Designing a minibinder against an archaeal histone

The target is a histone from Archaea, with this sequence: MAIKKLKKETVQTEKKQTTPKKERKNLIIPESVAIRLFKVAGAPRVSKEARDALLNLIAKYGRDVAERAVKFSKHAKRQTITSEDIKLALE

The starting design is an 86-residue minibinder: SEPEEALAELERLDEEALENVDSPMGFFAFVMASTALGEARNMMRNASPEEKKSPKYQRRLRRIKSEIKVIKEFIKEIKEKKAANQ

Co-folded model of the target and the binder:
């Protein structure tokens, strides 16, 4: 299944660019977030691999927090996430 | 104008949140602010005057202002905790 995903990309792409690899990565968290965090930590230069690894960790953390916050808002029967939901999710 | 004020506020909040990334709330506020700032810049730079009046643009602007409110609450709470020596 996972192997077919990578190789399937070749077949899918020539049919039509149904593999929209564009939006998912560049719209969630700016790459500068990771670079600025490394700079604050004292690292003036960052390899592409280290930058991407940190961005992936940040994205996973944010998704986990968001999922918990959504559970809190649903429990309160609200459609809109509030700062209280996020604060609870960060505990 | 209202969109330009929101952009300036996001720029201010982005810098302020970065100074507080040593806490989970500050870190999350920084990620939210930096992401919202990038989206706001893209949205406002590419919009024609007519587009800025459209219901779609106004809904996006309202969402950005809602995000600003959340970021402000996080930063305010962080500063209050630090003032109380946490």
């Amino acid at each position: 299944m996972a192997i077919k995903k990578l190789k399937k990309e070749t077949v899918q792409t020539e049919k039509k660019q149904t593999t929209p690899k564009k939006e998912r990565k560049n719209l969630i968290i700016p790459e500068s977030v990771a670079i600025r965090l490394f700079k604050v930590a004292g690292a003036p230069r960052v390899s592409k691999e280290a930058r991407d690894a940190l961005l992936n960790l940040i994205a996973k953390y944010g998704r986990d927090v968001a999922e918990r916050a959504v559970k809190f808002s649903k429990h309160a029967k609200r459609q809109t996430i509030t700062s209280e939901d996020i604060k609870l999710a960060l505990e | 104008s209202e969109p330009e004020e929101a952009l300036a506020e996001l720029e201010r909040l982005d810098e302020e949140a970065l100074e507080n990334v040593d806490s989970p709330m500050g870190f999350f506020a920084f990620v939210m602010a930096s992401t919202a700032l990038g989206e706001a810049r893209n949205m406002m730079r590419n919009a024609s005057p007519e587009e800025k009046k459209s219901p779609k643009y106004q809904r996006r602007l309202r969402r950005i202002k809602s995000e600003i409110k959340v970021i402000k609450e996080f930063i305010k709470e962080i500063k209050e905790k630090k003032a109380a020596n946490q």

Everything said here about structures and binding comes from computational prediction, not from measurement.

What happens if we make the substitution E77Y in the binder's fourth helix? The design is predicted to bind worse than the starting sequence, which remains our baseline, the best design so far. E77 forms a salt bridge with the target's K87, whereas the tyrosine variant has no reliable bound position. Tyrosine lacks the negative charge, so losing the attraction to that lysine is a likely cause.

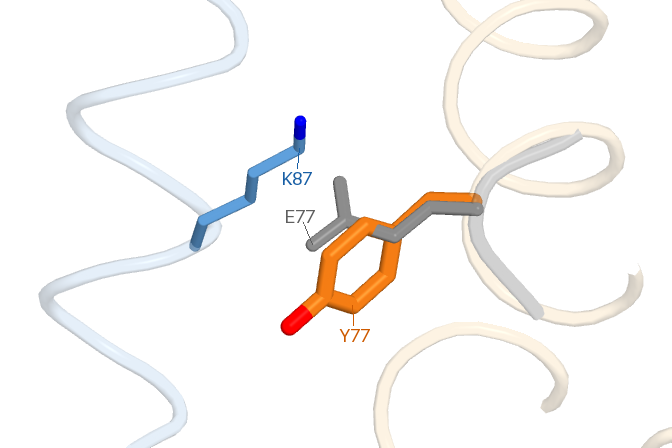
E77Y is shown beside the target's K87, with the old side chain in gray, the new one in orange and the target residue in blue. Each close-up shows one of several predicted models, with close polar atoms joined by dashes; some don't hold up in repeat predictions, and the text doesn't count them.

How about E73H and E77P together, in the same helix? The modelled interaction gets weaker. In the baseline, E73 hydrogen-bonds to the target's S83 while E77 pairs with its K87; with both replaced, the binder's placement is uncertain. Both acidic groups are gone and proline can disrupt a helix, but we cannot separate these effects.

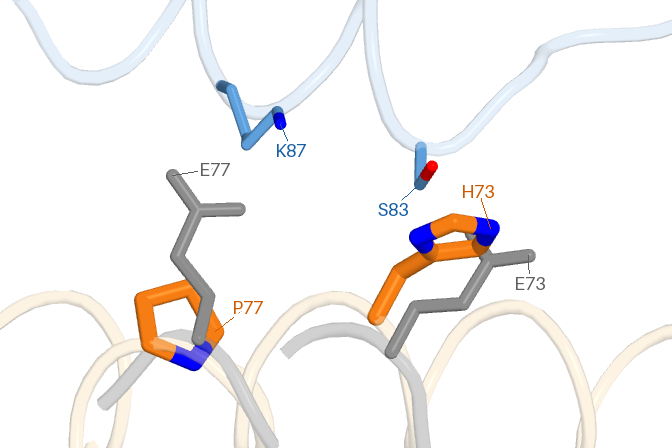
E73H and E77P are laid onto the baseline's pose near the target's S83 and K87.

Suppose we combine V21G, in the loop after the first helix, with P24N in the second helix. What would you expect? Predicted binding is worse. V21 rests against the target's L37 and P24 against its L90, and the variant finds no convincing fit. Glycine has no side chain and asparagine is polar, so both probably cover these leucines poorly.

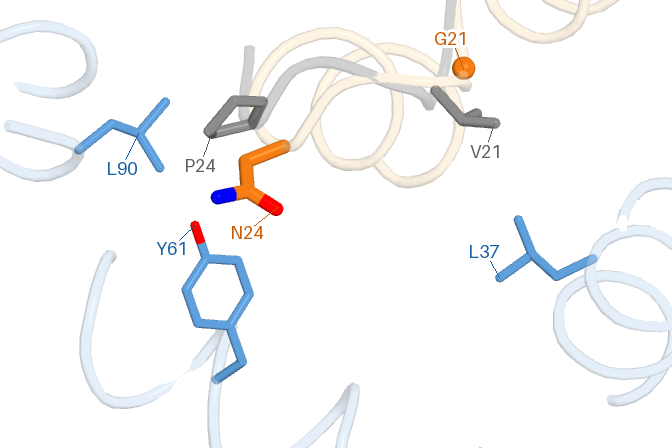
V21G and P24N are overlaid on the baseline's pose with the target's L37, Y61 and L90.

What does a larger ring, F27W, do in the second helix? It weakens the modelled interaction. F27 lies against a hydrophobic patch made of the target's L37, I58 and Y61. Tryptophan is hydrophobic too, yet gives no trustworthy complex, which suggests that its double ring is too bulky for this spot.

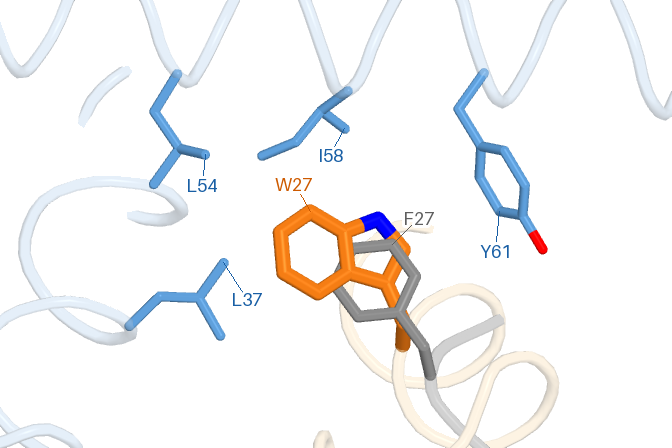
F27W appears among the target's L37, L54, I58 and Y61.

And V31N in the second helix, with F74M in the fourth? This design is expected to bind worse. V31 touches the target's I29, and F74 lies across its I86 and K87; where their replacements would sit is unclear. A polar amide facing isoleucine could be costly, as could trading a ring for a flexible chain, and the pair does not tell us which matters.

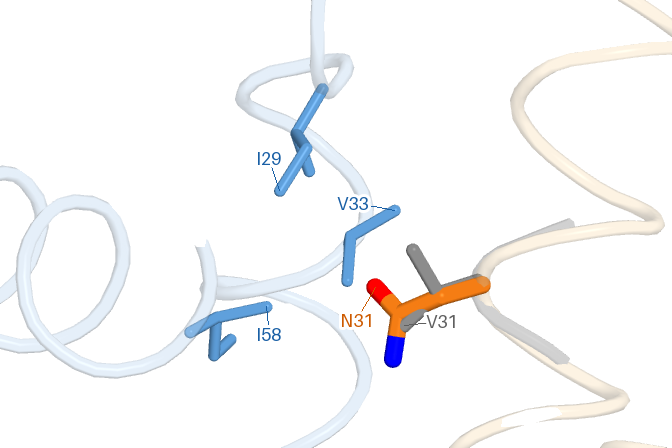
V31N is superimposed on the baseline's pose beside the target's I29, V33 and I58.

How does the second helix respond to P24A with S34V? The modelled interaction gets weaker, and no dependable arrangement emerges. Alanine offers the target's L90 less surface than proline does. S34 only grazes the target's P30, S32, V33 and R36, and a branched valine may crowd them while giving up a hydroxyl that can hydrogen-bond.

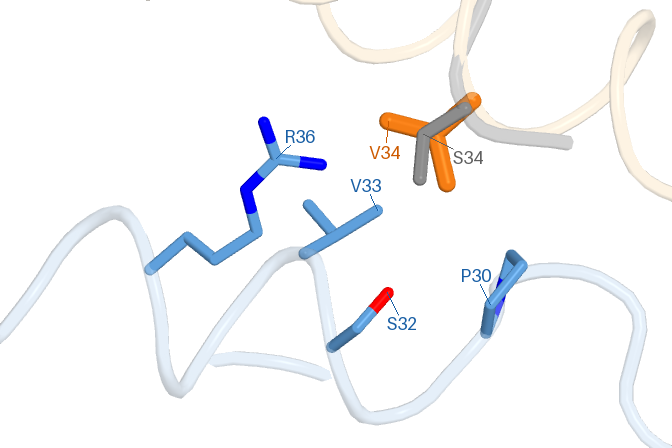
S34V is shown with the target's P30, S32, V33 and R36.

What about V70I, which adds a single carbon in the fourth helix? The design is predicted to bind better and becomes the baseline. Both valine and isoleucine sit against the target's S83. The longer side chain may fill that space more snugly, though the unchanged contact does not itself explain the gain.

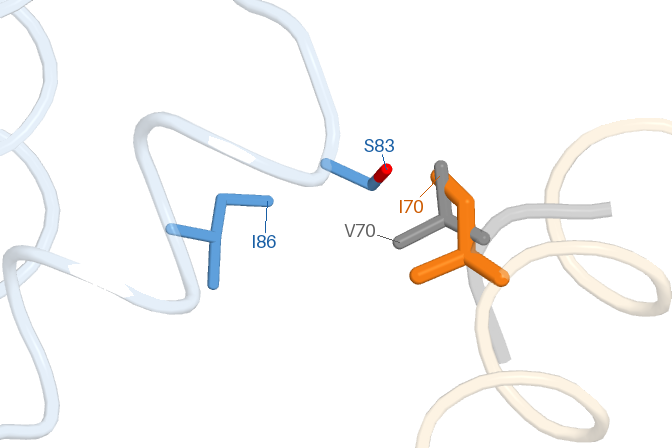
V70I is drawn next to the target's S83 and I86.

With I70 in place, how do L18V in the first helix and M25I in the second fare? The modelled interaction becomes much weaker. In this baseline, L18 meets the target's V40 and M25 leans on its K87, but the variant cannot be placed with confidence. Both new side chains branch close to the backbone and reach less far, so either may fall short of its partner.

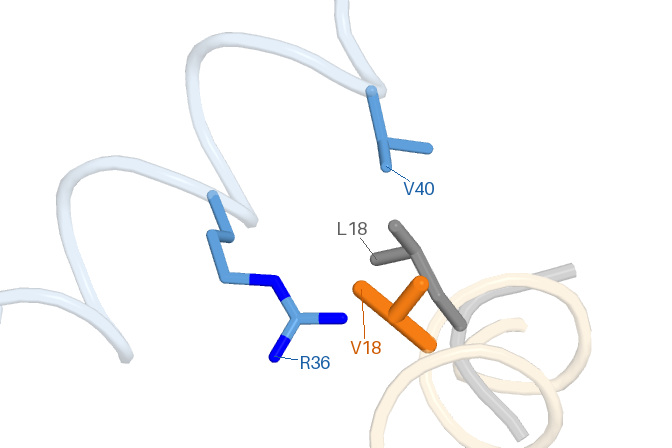
L18V is shown near the target's R36 and V40.

What if we instead pair L18Y with V21P in the loop? Predicted binding is far worse. L18 and V21 cover the target's V40 and L37, and no clear binding mode survives their replacement. Tyrosine brings bulk and a polar tip, while proline restricts the loop's backbone; either could spoil this hydrophobic fit.

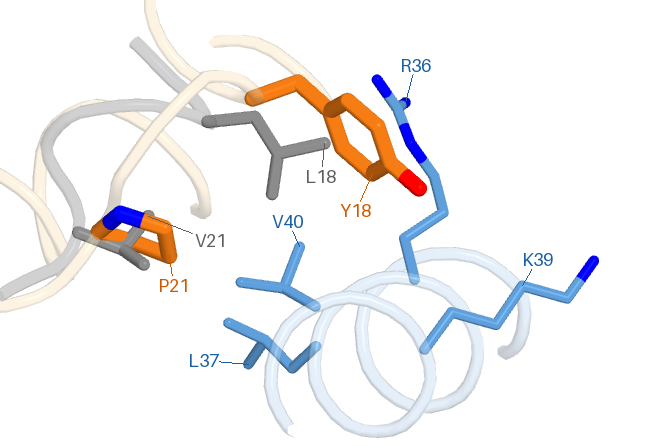
L18Y and V21P appear alongside the target's R36, L37, K39 and V40.

Where do E19A in the first helix and F28M in the second take us? The modelled interaction gets stronger, and both substitutions enter the baseline. Position 19 makes no consistent contact before or after. F28 touches the target's V65, I86 and L90, whereas M28 keeps V65 and L90 and exchanges I86 for Y61. The binder's F74 also gains contact with the target's S83. Flexible methionine may follow this surface better, but helix-friendly alanine could contribute too.

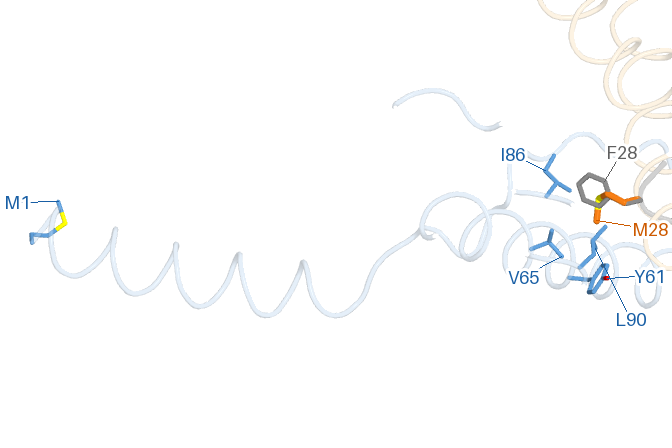
F28M is shown among the target's M1, Y61, V65, I86 and L90.

What does L18W do on its own? The design is predicted to bind much worse. Leucine fits against the target's V40, while tryptophan leaves the complex poorly defined. Here the loss belongs to position 18 alone. Taken with the valine and tyrosine designs, it suggests a preference for leucine's particular size and shape.

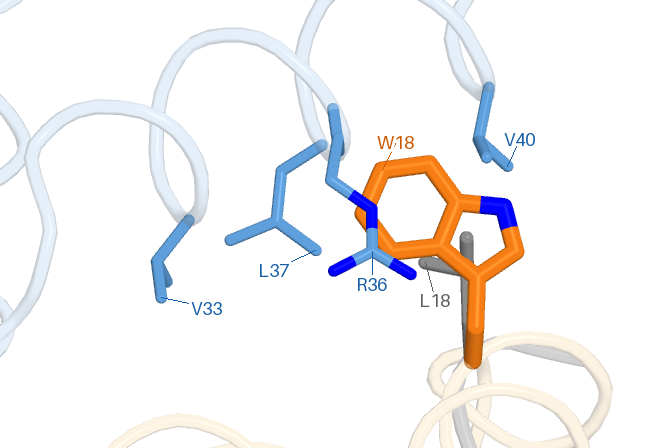
L18W is laid onto the baseline's pose by the target's V33, R36, L37 and V40.

How would you judge F74L with I78A, both in the fourth helix? Predicted binding improves, and this becomes the baseline. L74 keeps the target's I86 but lets go of its S83, and position 78 stays out of regular contact either way. Elsewhere, the binder's M32 now meets the target's I86, S34 hydrogen-bonds to the target's R36, and E73 settles against the target's S83, although M28 leaves the target's L90. Smaller side chains may let the helices seat differently, reshaping contacts well beyond the substitutions.

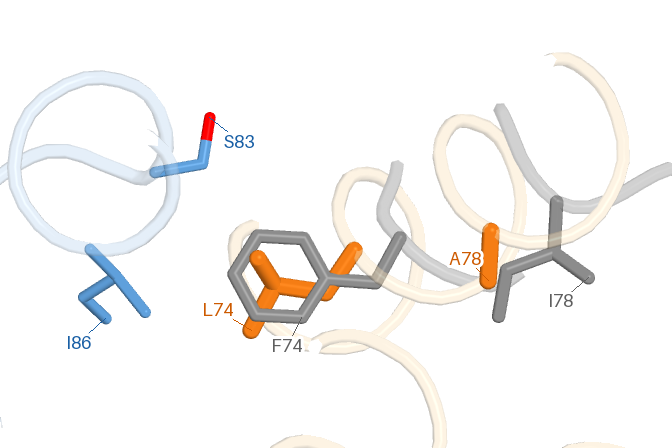
F74L and I78A are drawn with the target's S83 and I86.

What follows from R12E in the first helix together with F27L? The modelled interaction is about as strong as before, and the baseline stays. Neither residue at position 12 engages the target steadily. L27 retains the target's L37 without reaching its I58 or Y61, and the binder's S34 loses its hydrogen bond to the target's R36. The contacts do not explain why these losses cost so little.

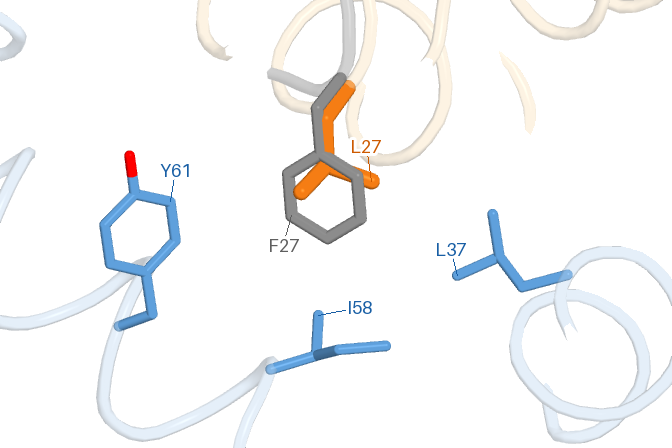
F27L is shown against the target's L37, I58 and Y61.

Back in the fourth helix, what do you make of I70Y with E73T? The modelled interaction gets far weaker. I70 and E73 both sit against the target's S83, with the glutamate also supplying a hydrogen bond, and the variant has no reliable placement. Tyrosine may be too large where isoleucine fits, and threonine may be too short to reach the serine, but the two effects cannot be told apart.

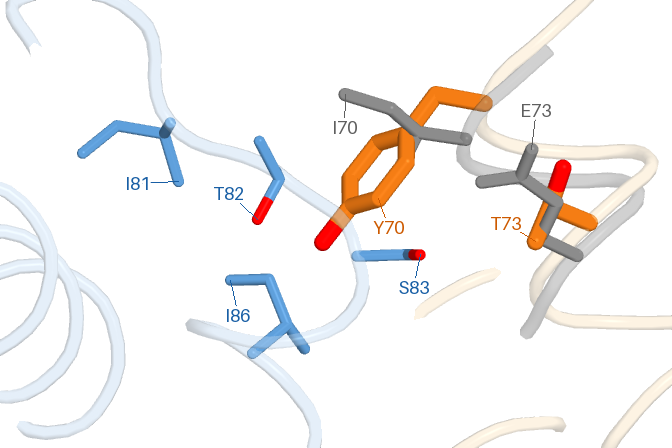
I70Y and E73T appear beside the target's I81, T82, S83 and I86.

Suppose we restore phenylalanine with L74F and also make E77D. What then? The design is expected to bind far worse. F74 again touches the target's S83 as well as its I86, while D77 only brushes its K87. The binder's M28 shifts from the target's V65 to its L90, M32 loses the target's I86, and S34 no longer bonds to the target's R36. Much of the earlier rearrangement is undone, though this design alone cannot say which substitution is responsible.

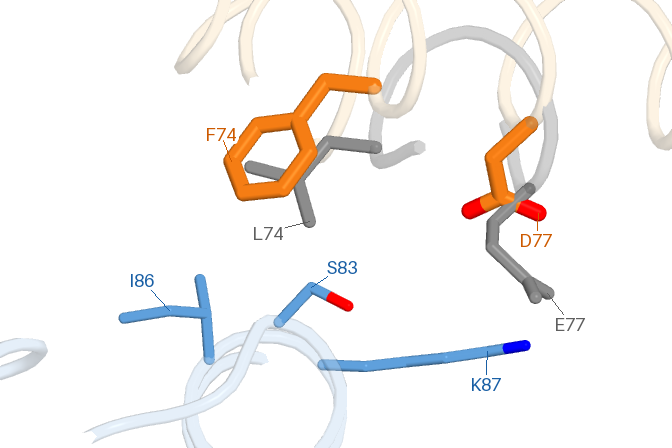
L74F and E77D are drawn with the target's S83, I86 and K87.

What does E77D do by itself? Predicted binding is essentially unchanged, so the baseline keeps E77. Aspartate is a carbon shorter than glutamate but carries the same charge, and here it lies against the target's K87 and preserves the salt bridge. This design differs from the previous one only at position 74, which points to phenylalanine as the source of that large loss, at least alongside D77.

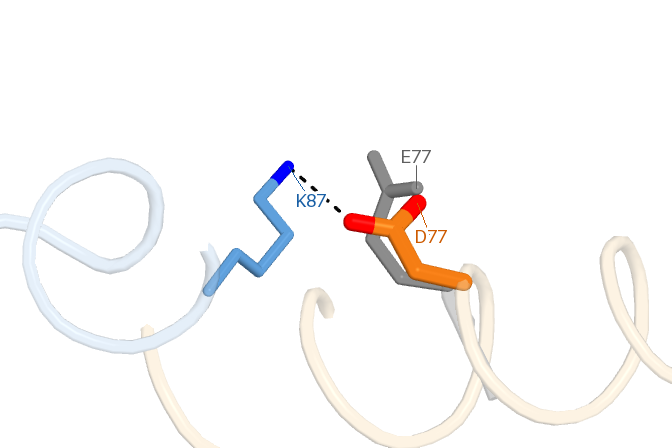
E77D is shown next to the target's K87.

And F27L, this time without R12E? The modelled interaction holds about level, and F27 stays in the baseline. Once again leucine touches only the target's L37, where phenylalanine also spans its I58 and Y61. A medium-sized hydrophobic side chain against L37 seems to be enough at this position.

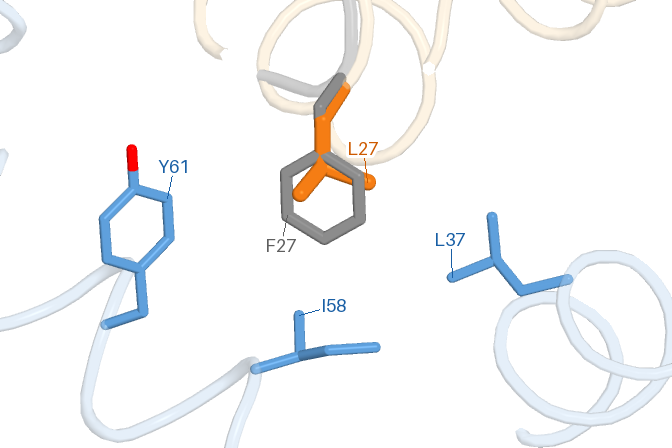
F27L is drawn beside the target's L37, I58 and Y61.

How does F27H fare when combined with D14G in the first helix? This design is predicted to bind much worse, and its bound position is uncertain. Glycine cannot make the salt bridge that D14 forms with the target's R36, and it may loosen the helix. Histidine puts a polar ring where phenylalanine covers the target's L37, I58 and Y61. Either change, or both, could account for the result.

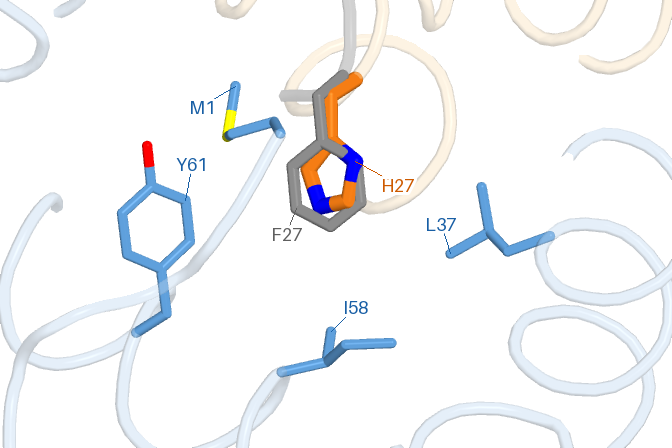
F27H appears among the target's M1, L37, I58 and Y61.

What would you expect from V31E with T35K in the second helix? The modelled interaction becomes far weaker, with no well-defined complex. In the baseline, V31 nestles against the target's I29 and I58, while T35 rests on the target's I28 and hydrogen-bonds to its backbone. Long, charged side chains probably suit these isoleucines poorly, since burying a charge is costly, and lysine may also forfeit the backbone hydrogen bond.

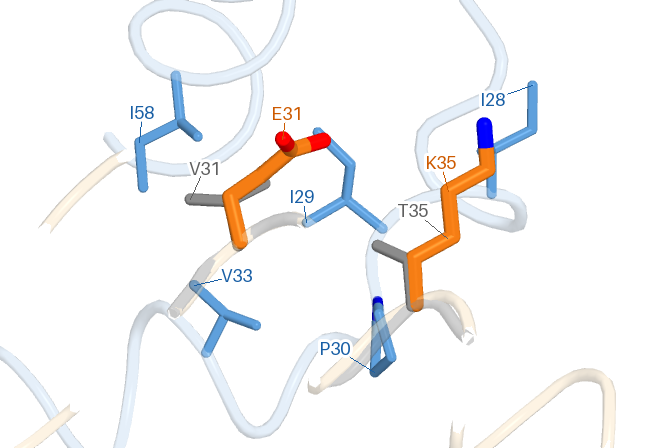
V31E and T35K are laid onto the baseline's pose near the target's I28, I29, P30, V33 and I58.

The best design carries V70I, E19A, F28M, F74L and I78A. It is predicted to bind far better than the starting design, and its interface is modelled with confidence. Its sequence is: SEPEEALAELERLDEEALANVDSPMGFMAFVMASTALGEARNMMRNASPEEKKSPKYQRRLRRIKSEIKIIKELIKEAKEKKAANQ

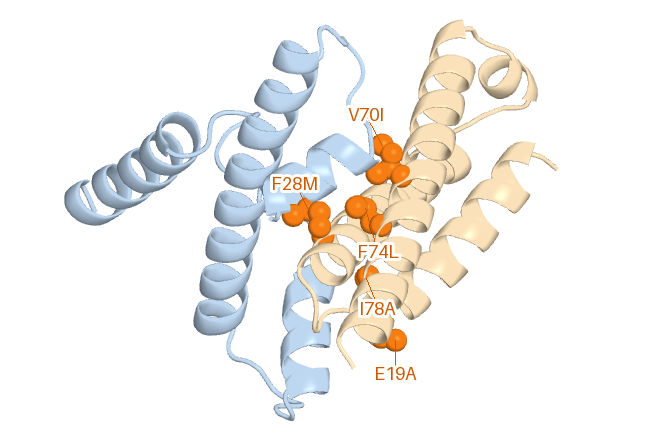
The whole final complex is shown with the target in pale blue, the binder in pale orange and the side chains that differ from the start as orange spheres.

So what does this target want from a binder? The predictions favor a largely hydrophobic second helix at the centre. There the binder's F27, M28, F30 and V31 cover the target's I29, V33, L37, I58, Y61 and V65, while the binder's P24, M25 and M32 meet the target's I86, K87 and L90. Position 27 accepts phenylalanine or leucine. On either side, the predictions favor medium-sized aliphatic side chains: L18 against the target's V40, V21 against its L37, I70 against its S83, and leucine rather than phenylalanine at position 74 against its I86.

Around this core, the favored design has matched polar contacts. The binder's D14 and E15 form salt bridges with the target's R36, to which the binder's S34 adds a hydrogen bond. T35 bonds to the backbone of the target's I28, and E73 to the target's S83. At position 77, either glutamate or aspartate can pair with the target's K87.

The predictions argue most directly against large aromatic replacements: tryptophan at binder positions 18 or 27, and tyrosine at 77. With less certainty, because those substitutions come in pairs, they also disfavor tyrosine at 18 or 70, polar or charged side chains on the hydrophobic face, and new glycines or prolines at positions that contact the target.